A nanobody against a DUF488 domain-containing protein

The nanobody covers a largely helical patch of a DUF488 domain-containing protein, bordered by loops, where charged side chains lie among alanines, leucines and a valine.

Target sequence: MDDAVRVRRVYDPPEEVDGTRVLVDRLWPRGISKERAAVDVWAKDVTPSKELRSWYHQDPEGRHDGFVDRYRTELGDPAHTRAVDELAGLLGAGGPVTLVTAVKDVADSHVPVLVDHLEHLARRR

Starting nanobody: QVQLQESGGGLVQPGGSLRLSCAASGFTISDAYMSWVRQAPGEGREWVSYITLVMLLTIYARSVKGRFTIARDNVKNTLYLLMDSLKSDDTAVYYCARLARPYIEWSNVDHWGQGTQVTVSS

Backbone model:
């Protein structure tokens, strides 16, 4: 039985149904302690590279589609693969997992790209 | 050759504590996906705890979460399971297991230890 991955903002109060809470931001969220965030693991290595982030921030409005494509490619590269594979394995184990992020607009962030990639990998395992 | 040897089991009263050890040889434990598995008499195997390589994510069965802690000692090449607040339901043979991949599936276990008995009884 596959559990759907949950995505919540890190600032929302932890819930028992969250299960394993995985922070998927490069930097620690401002204004919240590790205890309050109840983050079980900080998965920095699944996030967009510094190079990709720098490239994107030069023109966010014009580069969003390019960002999505490049990040999807990065998720398969050597720098990301072990962490991504570990997280995908966690999803396939059937326990609840919640990805948490400080990003305000989750739908336009890296998170949907990551979620889609992880769910694809977990189903293939 | 890869070998896993568990120790530290024994008889303990409810509420007691034990530390299980799993000495690894033939490989470097910090390069491996490691887990603890238990099997009570007449029951199937149950995943107890799991630790990953890169993210150092520790995962626990719901029945032991908050009471058990998995840890590695890379100097001694040894995996530990620290068990606190033991209950009679924790009585089982405990096995150290190495996974070939980071998926908690029985087919991914490529090496098993011999097991160490933990008995929780008043």
């Amino acid at each position: 039985m596959d559990d759907a991955v949950r995505v919540r903002r890190v600032y929302d109060p932890p819930e028992e149904v969250d299960g394993t809470r995985v922070l998927v931001d490069r930097l620690w969220p401002r204004g919240i302690s590790k205890e309050r965030a109840a983050v079980d693991v900080w998965a920095k290595d699944v996030t967009p590279s510094k190079e990709l982030r720098s490239w994107y921030h030069q023109d966010p409005e014009g580069r969003h589609d390019g960002f999505v494509d490049r990040y999807r490619t990065e998720l398969g590269d050597p720098a990301h693969t072990r962490a991504v594979d570990e997280l995908a394995g966690l999803l396939g184990a059937g326990g609840p997992v919640t990805l948490v992020t400080a990003v305000k607009d989750v739908a336009d962030s890296h998170v949907p790209v990551l979620v889609d990639h992880l769910e694809h990998l977990a189903r293939r395992r | 050759q890869v070998q896993l040897q568990e120790s530290g089991g024994g008889l303990v009263q409810p509420g007691g504590s034990l530390r299980l050890s799993c000495a690894a040889s033939g490989f470097t434990i910090s390069d491996a996906y490691m887990s603890w598995v238990r099997q009570a008499p007449g029951e199937g195997r149950e995943w107890v705890s799991y630790i990953t390589l890169v993210m150092l994510l520790t995962i626990y069965a719901r029945s032991v979460k908050g009471r058990f802690t998995i840890a590695r000692d890379n100097v001694k090449n040894t995996l530990y399971l620290l068990m606190d607040s033991l209950k009679s339901d924790d009585t089982a043979v405990y096995y150290c297991a190495r996974l070939a991949r980071p998926y908690i599936e029985w087919s991914n276990v490529d090496h098993w230890g011999q097991g160490t008995q933990v008995t929780v009884s008043s």

Numbering is sequential along each chain and follows no antibody scheme. Initially, the binder's CDR2 loop lies across target R82, E86, L87 and L90 and reaches V41 and A43. CDR1 also meets E86, while CDR3 touches residues from D85 to A93, along with R125. All structures and outcomes here are computed rather than measured, and real binding may differ. Each variant is built on the working design, the best so far, and compared with it. Swaps are always in the binder.

1. L57I rearranges a CDR2 side chain that rests on target V41 and L90. Predicted affinity rises sharply, and the swap is kept. Isoleucine touches the same residues, while binder R101 loses its salt bridge to target D85. These contacts do not explain the gain, though branching nearer the backbone may suit this nonpolar spot.

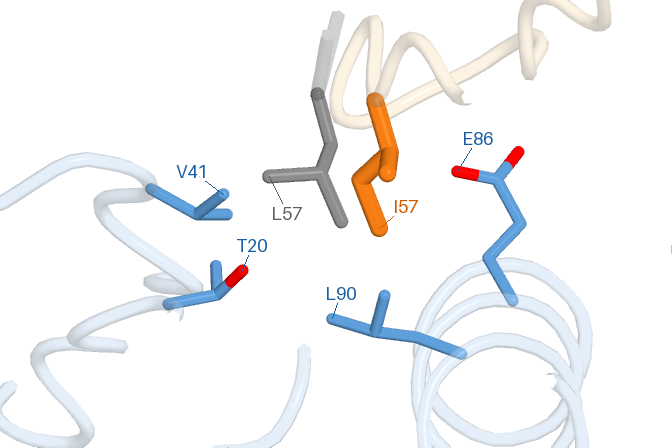
L57I, with the old side chain in gray, the new one in orange, and target T20, V41, E86 and L90 in blue. Throughout, dashed lines are the polar contacts of just the one model drawn; the text follows the consensus of the predictions, so the two can differ.

2. T52K and M55H come together in CDR2. T52 hydrogen-bonds to target E86, and M55 lies against V41, A43, A83, E86 and L87. The variant is far less likely to bind, by the model, and is dropped. It cannot be placed reliably on the target. Lysine may be too long, or histidine too polar and rigid for methionine's niche.

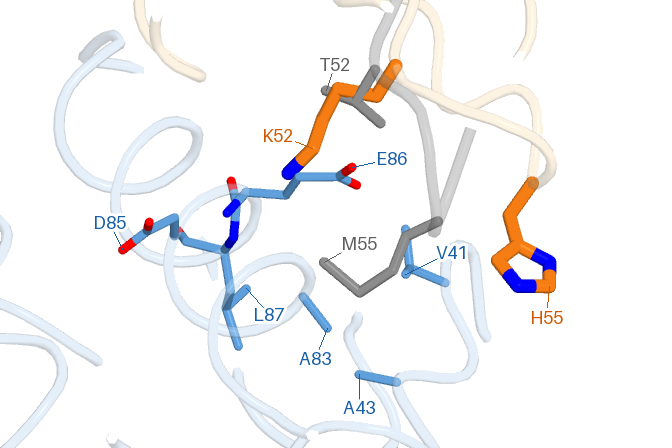
T52K and M55H, laid onto the earlier pose near target V41, A43, E86 and L87.

3. L53F puts an aromatic ring where leucine touches target R82 and makes a backbone hydrogen bond to E86. The swap is computed to be highly favorable and joins the working design. Both contacts persist, and binder V54 now reaches target A83. The flat ring may fit against arginine better than leucine does.

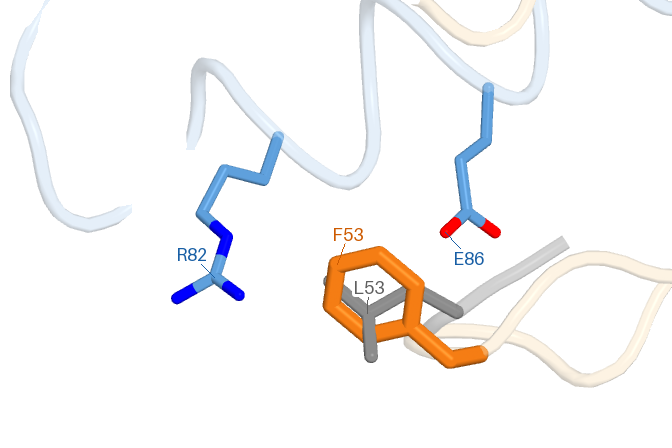
L53F beside target R82 and E86.

4. Y103F removes the hydroxyl from a CDR3 tyrosine lying over target A88, G89 and R125. Predicted affinity is about the same, so tyrosine stays. Phenylalanine covers the same residues, suggesting that the hydroxyl adds little.

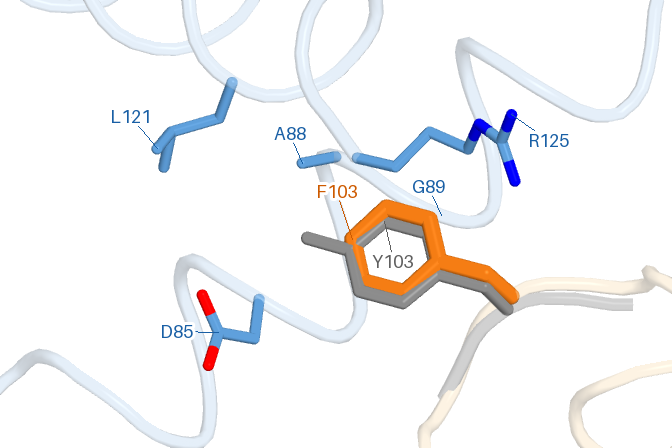
Y103F near target D85, A88, G89 and R125.

5. Y33R in CDR1 and T52I in CDR2 replace residues that both touch and hydrogen-bond to target E86. Together they are expected to hurt badly, and neither is kept. No dependable bound arrangement emerges. Isoleucine lacks threonine's hydroxyl, and arginine's charge, though complementary to glutamate, apparently does not make up for what is lost.

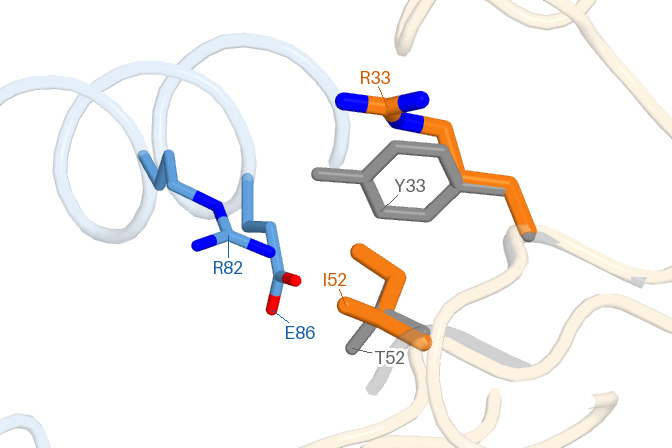
Y33R and T52I, superimposed on the earlier pose with target R82 and E86.

6. T52S trims a hydrogen-bond partner of target E86, while V54Y enlarges a residue touching A83 and E86. Predicted affinity rises, and both swaps are carried forward. Serine and the backbone at 54 preserve their bonds to E86. Tyrosine lies against target D45, R82 and A83 and adds a hydrogen bond to D45. Its longer reach is a plausible reason, but neither swap is tested alone.

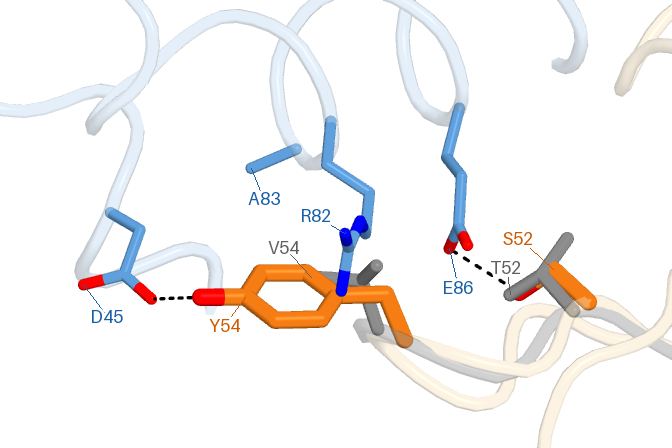
T52S and V54Y with target D45, R82, A83 and E86.

7. S52Y puts a large ring in place of the serine bonded to target E86. By the model, binding becomes much less likely, and serine remains. The variant's position on the target is uncertain. Tyrosine has a hydroxyl, as serine and threonine do, so bulk is the probable obstacle.

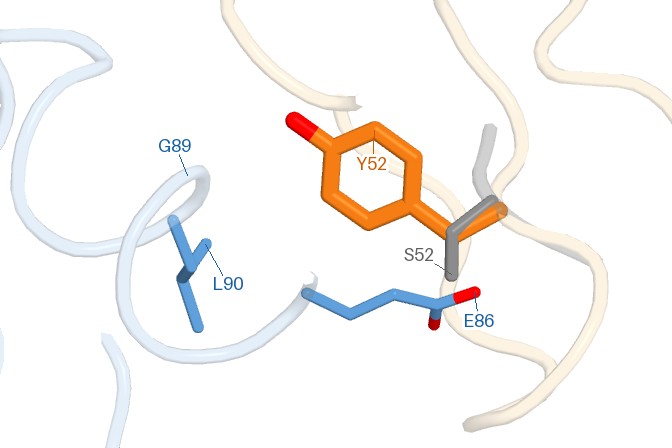
S52Y near target E86, G89 and L90.

8. Y33R is paired with Y54P. Y33 leans on target E86, while Y54 touches D45, R82 and A83 and hydrogen-bonds to D45 and, through its backbone, E86. The pair is computed to be very unfavorable and is set aside. The model finds no trustworthy complex. Both aromatic rings are gone, and proline has no backbone NH to offer E86, either of which could matter.

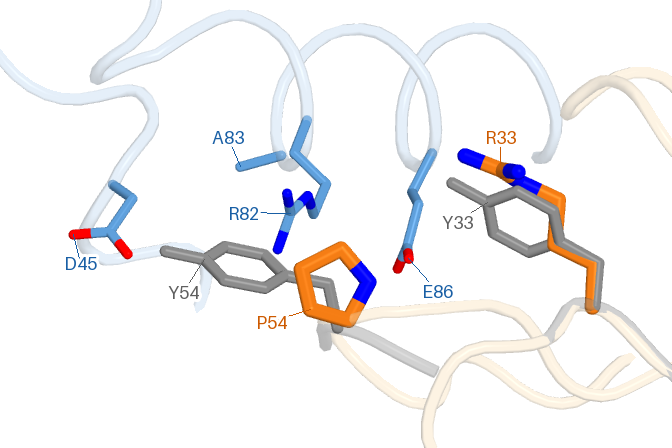
Y33R and Y54P, laid onto the earlier pose beside target D45, R82, A83 and E86.

9. S52H and I57W enlarge the serine bonded to target E86 and the isoleucine touching V41, E86 and L90. Predicted affinity falls steeply, and the working design stands. No reliable contacts can be read. Crowding at 52 would agree with variant 7, although tryptophan may also be too large at 57.

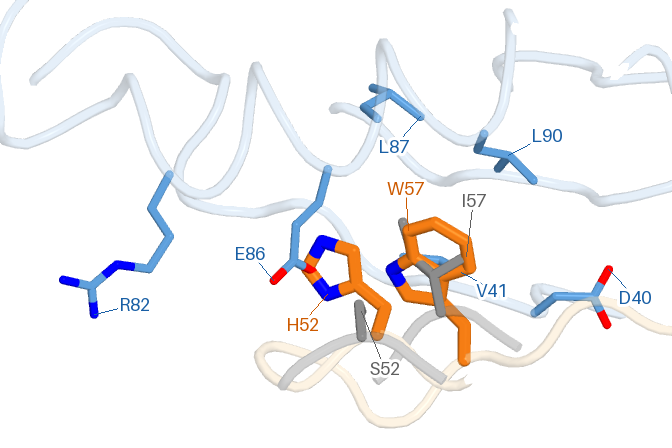
S52H and I57W, overlaid on the earlier pose with target V41, E86, L87 and L90.

10. Y54R replaces the tyrosine bonded to target D45, and I59W enlarges a CDR2 residue resting on L90 and A93. This combination is expected to hurt greatly and is discarded. Arginine loses D45 and sits near the like charge of target R82, which binder F53 no longer touches. Tryptophan keeps only A93. Charge repulsion and the lost L90 contact may both contribute.

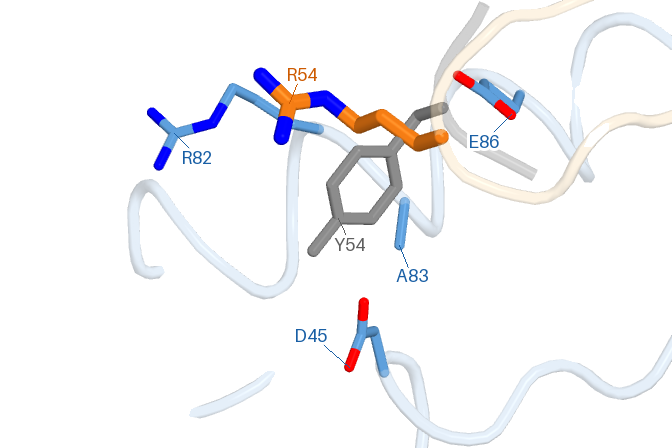
Y54R among target D45, R82, A83 and E86.

11. R101S shortens a CDR3 arginine that only grazes target R125. Predicted affinity hardly moves, and arginine is retained. Serine makes no lasting contact with the target, so this side chain seems to contribute little in the working design.

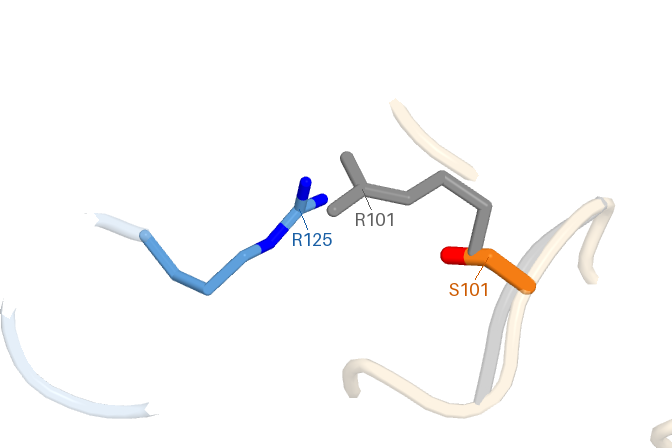
R101S and target R125.

12. R101G removes the same side chain, with its marginal contact to target R125, altogether. The swap is computed to be roughly neutral and is not adopted. Glycine has no consistent target partner, and binder Y33 regains a hydrogen bond to E86 without evident benefit. Position 101 again appears tolerant.

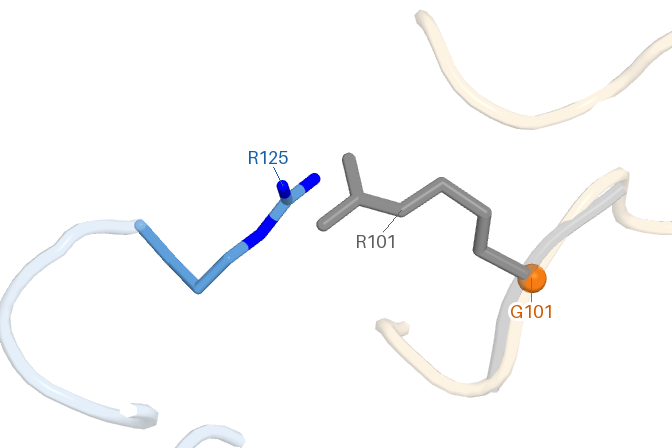
R101G and target R125.

13. Y54I replaces the tyrosine spanning target D45, R82 and A83, while I59Y replaces the isoleucine on L90 and A93. The model makes this variant less likely to bind, and it is left behind. I54 touches R82, A83 and E86 and keeps its backbone bond, but misses D45. Y59, like tryptophan before it, loses L90. Either loss could account for the decline.

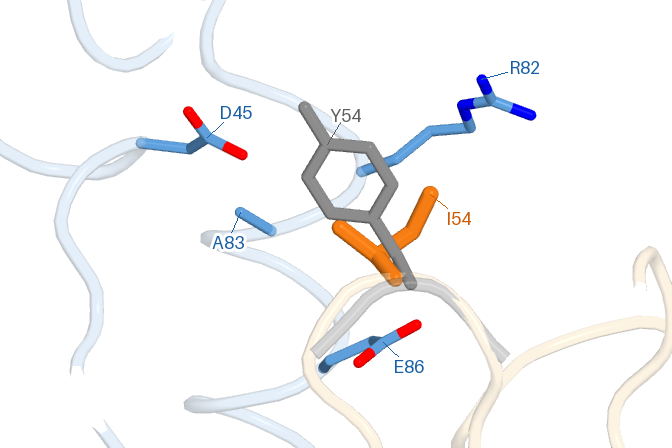
Y54I with target D45, R82, A83 and E86.

14. Y54P, now alone, replaces the residue that bonds to target D45 by its side chain and E86 by its backbone. Predicted affinity falls, so tyrosine stays. Proline touches only R82, and the loss of those bonds is the likely cost. Binder Y33 also leaves E86, while Y103 gains packing and a hydrogen bond with target D85. The setback is milder than in variant 8, suggesting that Y33R adds harm there.

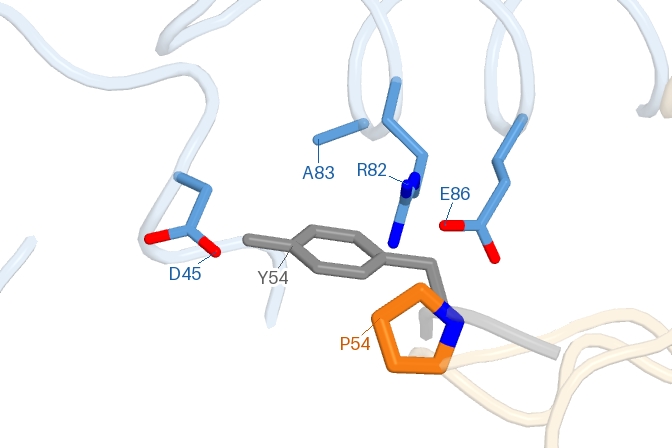
Y54P beside target D45, R82, A83 and E86.

15. M55Q puts an amide where methionine nestles among target V41, A43, A83 and L87, and I57L restores leucine against V41, E86 and L90. The pair is computed to be strongly unfavorable, and neither swap is kept. Glutamine touches A83 and hydrogen-bonds to its backbone but gives up V41, A43 and L87, probably a poor trade in a nonpolar niche. Leucine keeps isoleucine's contacts, yet it reverses variant 1 and may share the blame.

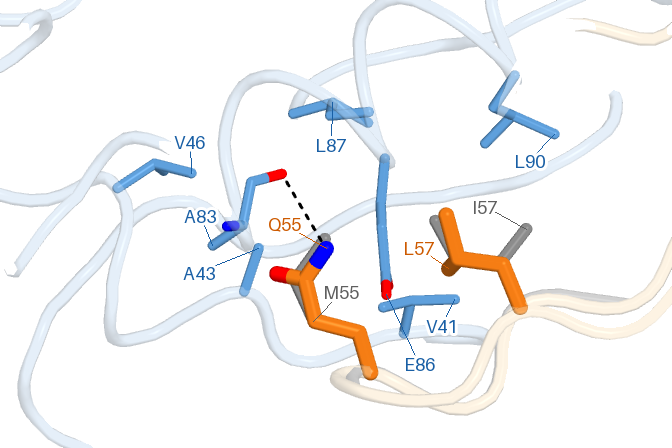
M55Q and I57L among target V41, A43, A83, E86, L87 and L90.

The best design overall is variant 6, which carries T52S, L53F, V54Y and L57I. Its predicted affinity is far above that of the start, and its interface is modelled with confidence.

Final nanobody: QVQLQESGGGLVQPGGSLRLSCAASGFTISDAYMSWVRQAPGEGREWVSYISFYMLITIYARSVKGRFTIARDNVKNTLYLLMDSLKSDDTAVYYCARLARPYIEWSNVDHWGQGTQVTVSS

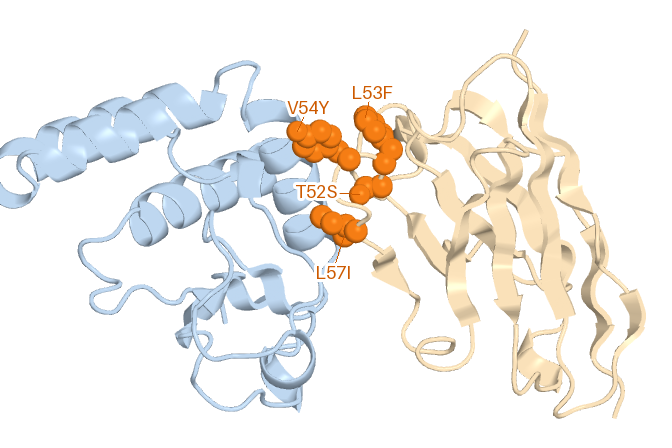
The whole final complex, with the target in pale blue, the binder in pale orange and the side chains that differ from the start as orange spheres.

The predictions favor a binder whose CDR2 surrounds target E86 with hydrogen bonds, from a small hydroxyl side chain at 52 and the backbone at 54 and 55. Around this center they favor phenylalanine at 53 against target R82, tyrosine at 54 reaching D45, and methionine at 55 among V41, A43, A83 and L87. Isoleucines at 57 and 59 cover target L90. The preferences at 55 and 59 rest only on paired swaps. Outside CDR2, binder Y33 and P102 lean on target E86, an aromatic ring at 103 covers A88 and G89, and binder E105 forms a salt bridge with R125, while position 101 matters little. The predictions disfavor bulk at 52 and proline at 54. Less certainly, they also argue against arginine at 33 or 54, polar side chains at 55, and large rings at 57 or 59.